Biochemist: The target is an adhesin from Brevibacillus, possibly just one domain of it, and the binder is a 118-residue nanobody.

Target sequence: MEIHQHDQLMAVMEKEFRGQAAEIQFTQWDSDGEDEEVTQFRGELIDVRLSDNEFGEKDLQLSFAVDGDQVVDILMEIPADEEDLAAFADGRLSIFGTEAEIVLKR

Starting nanobody: EVQLVESGGGLVQPGGSLRLSCAASGFTLKFYEMSWVRQAPGKGLEWIGRIAHADRTSYNPSLQSLVTISRDNSKNTLYLQMNSLRAEDTATYYCARNELGDYDFDYWGQGTTVTVSS

Modelled complex:
Amino acid sequence: MEIHQHDQLMAVMEKEFRGQAAEIQFTQWDSDGEDEEVTQFRGELIDVRLSDNEFGEKDLQLSFAVDGDQVVDILMEIPADEEDLAAFADGRLSIFGTEAEIVLKR
Amino acid sequence: EVQLVESGGGLVQPGGSLRLSCAASGFTLKFYEMSWVRQAPGKGLEWIGRIAHADRTSYNPSLQSLVTISRDNSKNTLYLQMNSLRAEDTATYYCARNELGDYDFDYWGQGTTVTVSS
């Protein structure tokens, strides 16, 4: 399933991942795309927020419960315009940010 | 059903060029990170490079001047362009879909064999 609308992305995260244990991979890069930084963990999505930012794009904030009493917050910028925002298939959600990508696999 | 099918291998002379293809089916290629990997006879797997969303590429530093990874999303096909081929480039070449992490692949093609010989 291709996701091109922010409301659709939020609905998929709420319906398919909220309260579910998942494997998480968060990849960040600079504007050159050469310096990738990859973070991997297992957690449960407990909160998701989308807001406008000062650069004309959107901030997506994901909060994960890890080990029951720790919270990992992921903040990434995603496009404000209609674009390839995400793809969802077979319990795998990929979200395509301007300088980062996150994958959730349940 | 996810499938990856490589083609374009064969016999090529040293100094030559070759473009390999990987036809993908059962998923939309542009949303996945894809890798090319090779295995020379009697040797282990060697990662060549990958292409991610929006055609962001990364290469094995020892090969980066000799190879280019691209894709045609309208054909759901991944490509590997190889130039200035040498005998040590003789190998079976595979495309693979990345799952999570750099070397975690969930689907592989059958491979296509390249032989560099005069």
């Amino acid at each position: 399933m291709e996701i091109h609308q922010h409301d659709q992305l939020m609905a998929v995260m709420e319906k398919e991942f909220r309260g579910q244990a998942a494997e998480i991979q968060f990849t960040q890069w600079d504007s050159d795309g050469e310096d990738e930084e990859v973070t991997q963990f297992r957690g449960e999505l407990i909160d998701v927020r989308l807001s406008d930012n000062e650069f004309g794009e959107k901030d997506l904030q994901l909060s994960f419960a890890v080990d029951g009493d720790q919270v990992v917050d992921i903040l990434m910028e995603i496009p404000a315009d209609e674009e390839d925002l995400a793809a969802f298939a077979d319990g795998r959600l990929s979200i395509f940010g301007t300088e980062a990508e996150i994958v959730l696999k349940r | 059903e996810v499938q990856l099918v490589e083609s374009g291998g064969g016999l090529v002379q040293p100094g030559g060029s070759l473009r390999l293809s990987c036809a993908a089916s059962g998923f939309t290629l542009k949303f996945y990170e894809m890798s090319w990997v090779r295995q020379a006879p009697g040797k282990g797997l060697e990662w060549i490079g990958r292409i991610a969303h929006a055609d962001r590429t990364s290469y094995n530093p020892s090969l980066q001047s000799l190879v280019t990874i691209s894709r045609d999303n309208s054909k759901n096909t991944l490509y590997l362009q190889m130039n200035s081929l040498r005998a040590e480039d003789t190998a079976t070449y595979y495309c693979a879909r990345n799952e999570l992490g750099d070397y975690d692949f969930d689907y592989w093609g059958q491979g296509t064999t390249v032989t560099v010989s005069s």

What is the site like?

Structural biologist: It is mostly strands, with acidic E36 and E101, basic R92 and K105, and hydrophobic W29, F96 and V103, plus D84 on a loop. Numbering is sequential along each chain. The structures are modeled, so every effect on binding is a prediction, not a measurement.

Biochemist: What comes of E to D at position 99 with L to I at position 100, in CDR3?

Structural biologist: This mutant outperforms the start in silico and is carried forward. D99 keeps the salt bridge to target K105 and adds one to R92, while I100 extends its contacts to target Q40 and K105. Either mutation could be responsible.

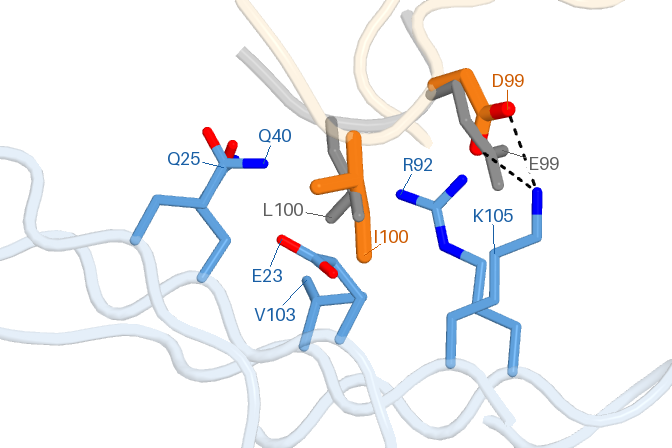
E to D at position 99 and L to I at position 100, with old side chains gray, new ones orange, and target residues, including R92 and K105, blue. Throughout, dashed lines are the polar contacts of just the one model drawn; a bond that most other predictions lack is treated as absent in the text.

Biochemist: And D to M at position 99?

Structural biologist: Predicted binding is weaker, so D99 stays. Methionine touches target K105 but cannot form salt bridges with it or R92, which probably explains the loss.

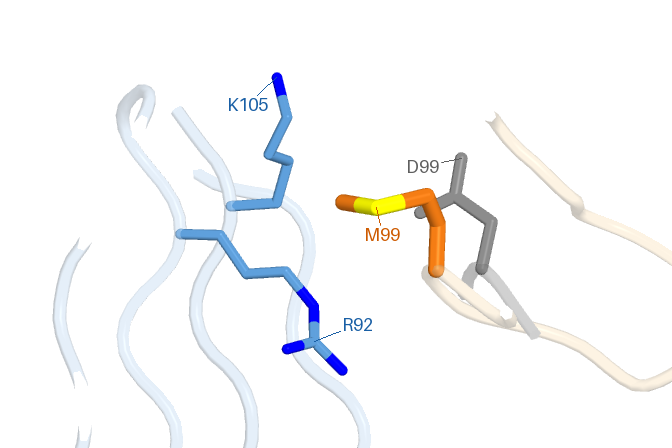
D to M at position 99, beside target R92 and K105.

Biochemist: What about S to K at position 58, in CDR2?

Structural biologist: Predicted binding is stronger, and K58 is kept. Serine has no lasting target contact, and lysine only grazes target E36. Positive charge near an acidic patch may help.

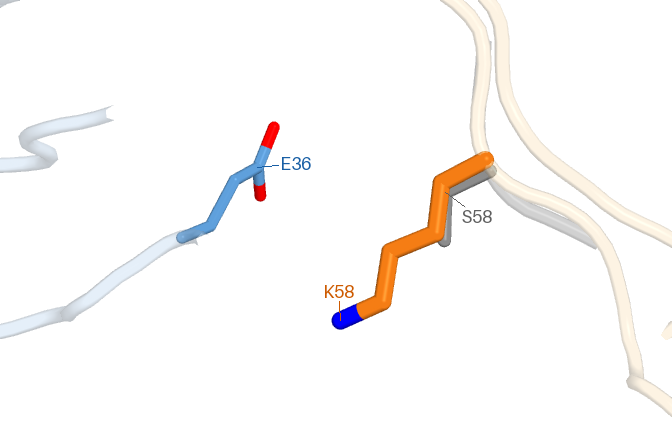
S to K at position 58, near target E36.

Biochemist: How about H to F at position 53, in CDR2, with I to L at position 100?

Structural biologist: The pair outperforms the best design so far in silico, and both are adopted. F53 keeps histidine's contact with target F96 and also reaches D84. L100 holds target E23 and V103 but gives up Q25 and K105. Better packing by phenylalanine is plausible, though its effect isn't isolated.

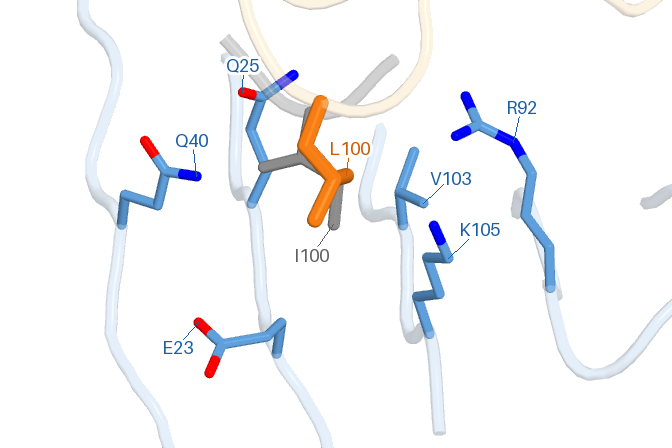
I to L at position 100, with target E23, Q25, V103 and K105.

Biochemist: And F to H at position 31, in CDR1, with G to L at position 101, in CDR3?

Structural biologist: That mutant underperforms in silico. H31 retains most of phenylalanine's neighbors and hydrogen-bonds to target D84, but is more polar. L101 loses glycine's backbone hydrogen bond to target Q25. The cost could lie with either.

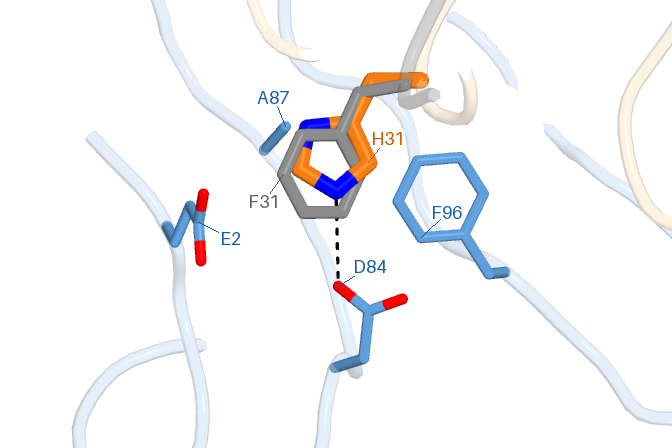
F to H at position 31, among target E2, D84, A87 and F96.

Biochemist: What does F to N at position 31 do?

Structural biologist: It weakens predicted binding. The smaller asparagine still meets target A87 and F96 but no longer E2 or D84, suggesting that the large ring fills this patch better.

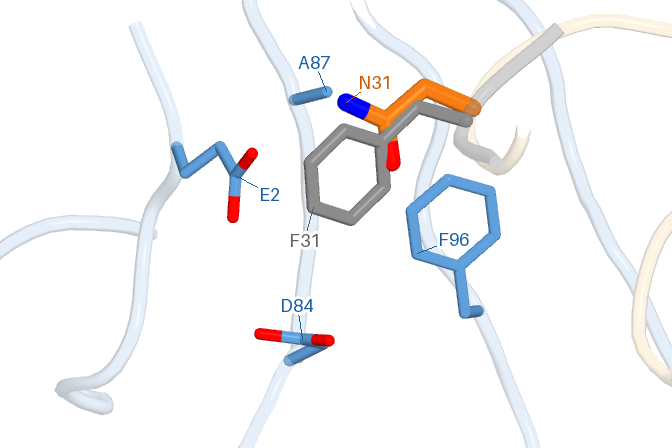
F to N at position 31, among target E2, D84, A87 and F96.

Biochemist: And T to K at position 57, in CDR2?

Structural biologist: Predicted binding is essentially unchanged, so T57 remains. Neither side chain engages the target consistently, so the added charge apparently finds no partner.

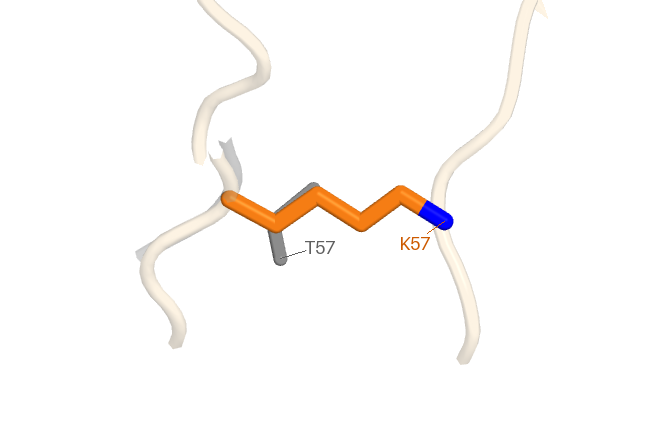
T to K at position 57, with no target residue close enough to draw.

Biochemist: Next door, what about R to L at position 56?

Structural biologist: Predicted binding is far weaker. Leucine lies against target W29 as arginine does, but the salt bridges to target E36 and E101 vanish. Charge pairing therefore seems central to this arginine's role.

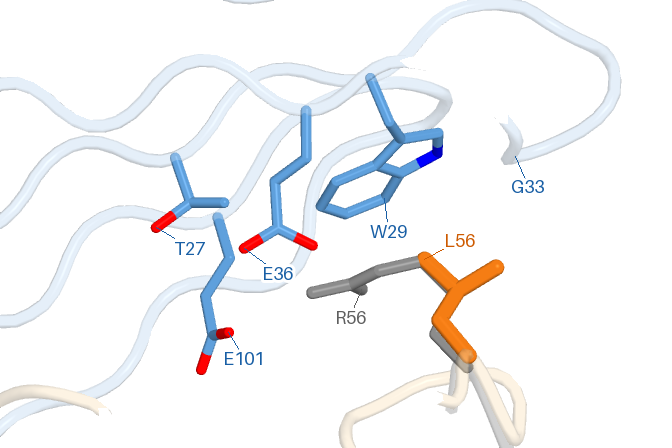
R to L at position 56, with target W29, E36 and E101.

Biochemist: How does R to Y at position 56 fare with L to D at position 100?

Structural biologist: It underperforms by a wide margin in silico. The nanobody cannot be placed reliably, so its new contacts are unknown. Chemically, it loses the charge that pairs with target E36 and E101, and an acid replaces the leucine beside target E23 and V103. Both could hurt.

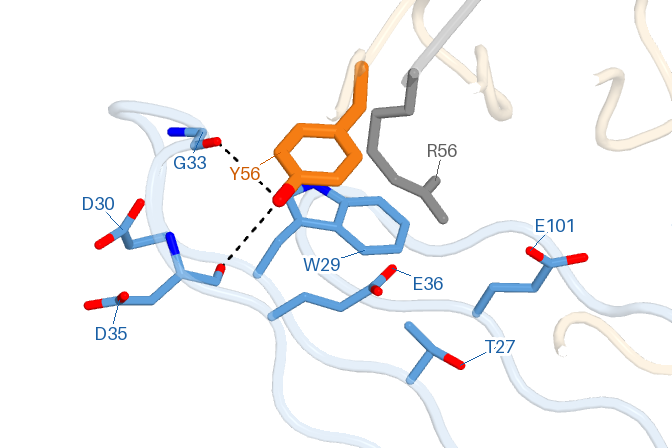
R to Y at position 56, with target W29, E36 and E101.

Biochemist: And G to Y at position 101?

Structural biologist: Predicted binding is weaker. Tyrosine rests against target Q40, but the backbone hydrogen bond to target Q25 shifts to binder L100, and binder D99 loses its backbone bond to target R92. Bulk here may displace the loop.

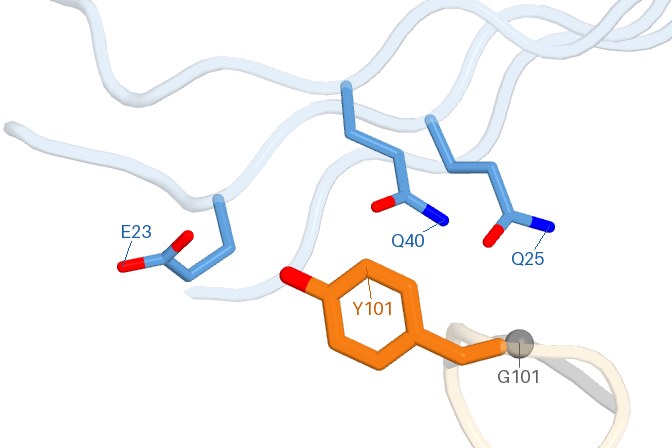
G to Y at position 101, near target E23, Q25 and Q40.

Biochemist: What follows from F to R at position 31 with F to L at position 53?

Structural biologist: Much weaker predicted binding. R31 gains salt bridges to target E2 and D84 but leaves A87. L53 trades target D84 for W29 and E101, and binder R56 loses its bridge to that same E101. The new charge pairs apparently cannot offset these changes, though neither mutation can be singled out.

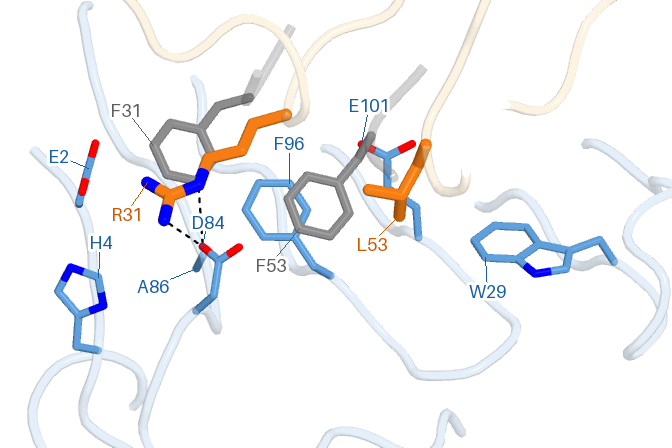
F to R at position 31 and F to L at position 53, with target E2, W29, D84, F96 and E101.

Biochemist: And R to H at position 50, in CDR2, with L to R at position 100?

Structural biologist: This mutant underperforms heavily in silico. H50 only brushes target E36, where arginine forms a salt bridge. R100 leaves target E23 and V103 for K105, another positive residue. Either change could be costly.

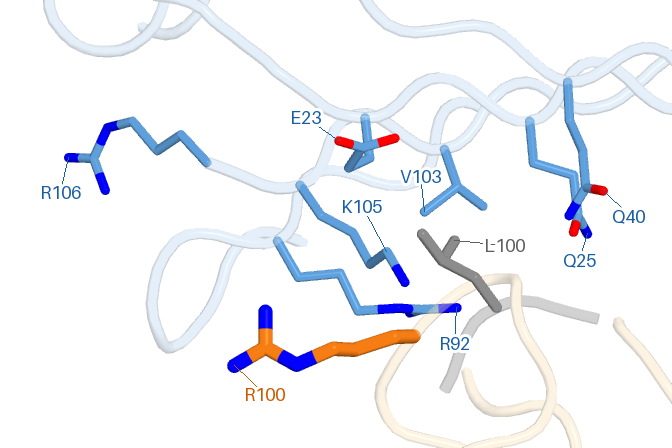
L to R at position 100, with target E23, V103 and K105.

Biochemist: What about K to Y at position 58?

Structural biologist: It underperforms the best design so far in silico. Tyrosine makes fuller contact than lysine, lying against target E34 and E36 and hydrogen-bonding to the latter. However, the positive charge goes, as does binder D99's backbone bond to target R92. Charge may matter more here than close contact.

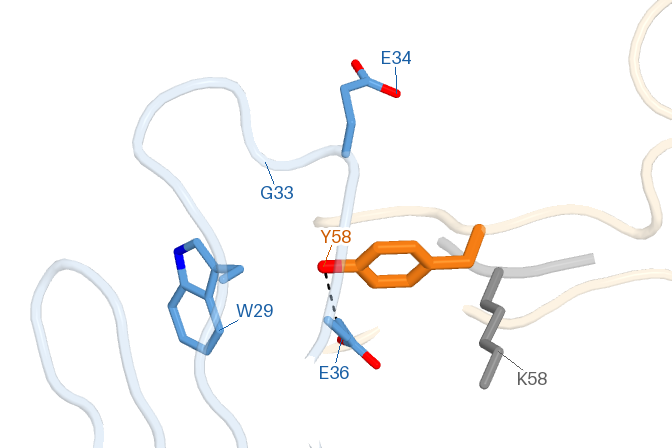
K to Y at position 58, beside target E34 and E36.

Biochemist: And T to E at position 28, in CDR1, with R to F at position 50?

Structural biologist: Predicted binding is far weaker. Where threonine just skims target E2, E28 brings a like charge close, and F50 cannot keep the salt bridge to target E36. Repulsion and lost attraction may both contribute.

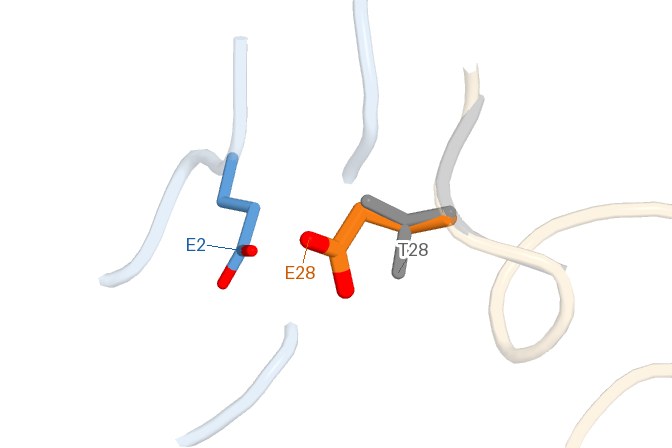
T to E at position 28, near target E2.

Biochemist: How about F to H at position 53 with D to L at position 99?

Structural biologist: The pair underperforms in silico. H53 keeps target F96 but loses D84. L99 preserves the backbone bond to target R92 and still touches K105, without the salt bridge. Their effects can't be separated.

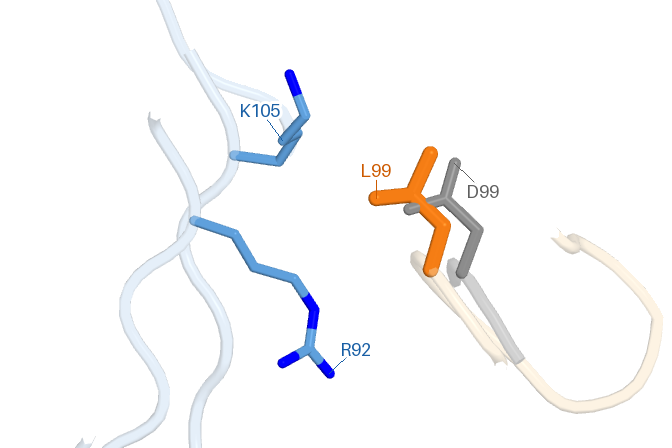
D to L at position 99, beside target R92 and K105.

Biochemist: What does D to E at position 102, in CDR3, do?

Structural biologist: It performs about the same in silico, and D102 stays. The charge is conserved, and neither residue has a persistent partner on the target.

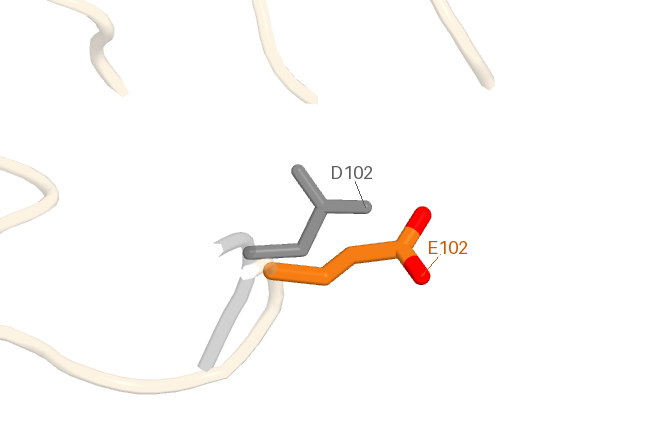
D to E at position 102, with no target residue close enough to draw.

Biochemist: And D to M at position 99, now with K58, F53 and L100 in the binder?

Structural biologist: Predicted binding is far weaker. Methionine keeps the backbone bond to target R92 and the contact with K105, but loses the salt bridge, again pointing to charge. The contacts don't explain why the penalty is larger in this background.

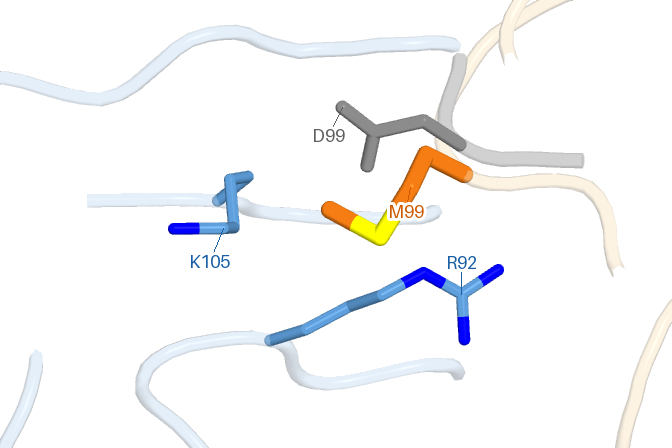
D to M at position 99, beside target R92 and K105.

Biochemist: Which design is best overall?

Structural biologist: The one with H to F at position 53, S to K at position 58 and E to D at position 99, with position 100 back at leucine. It far outperforms the start in silico, and its interface is modeled with confidence.

Final sequence: EVQLVESGGGLVQPGGSLRLSCAASGFTLKFYEMSWVRQAPGKGLEWIGRIAFADRTKYNPSLQSLVTISRDNSKNTLYLQMNSLRAEDTATYYCARNDLGDYDFDYWGQGTTVTVSS

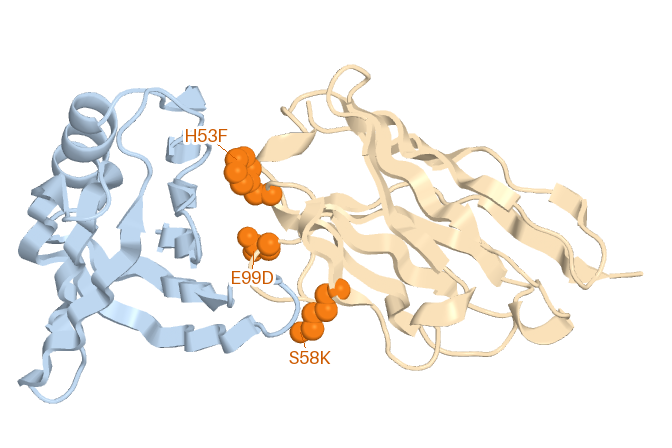
The whole final complex, with the target pale blue, the binder pale orange and side chains that differ from the start as orange spheres.

Biochemist: So what does this target want from a binder?

Structural biologist: The predictions favor matched charges around an aromatic contact. The clearest cases are binder R56, pairing with target E36 and E101, and binder D99, pairing with target K105. They also favor K58 near target E36, and probably R50, although that changes only alongside other mutations. Binder K30 bridges to target D84 but is never varied.

Against target F96, they favor phenylalanine at binder position 31 and, less certainly, 53. In CDR3, leucine or isoleucine at position 100 suits target V103, while glycine at 101 keeps a backbone bond to target Q25.

They disfavor neutral replacements at binder positions 56 and 99, polar residues at 31, bulk at 101 and possibly charge at 100. Extra contacts alone don't ensure stronger predicted binding, especially when existing ones are disturbed.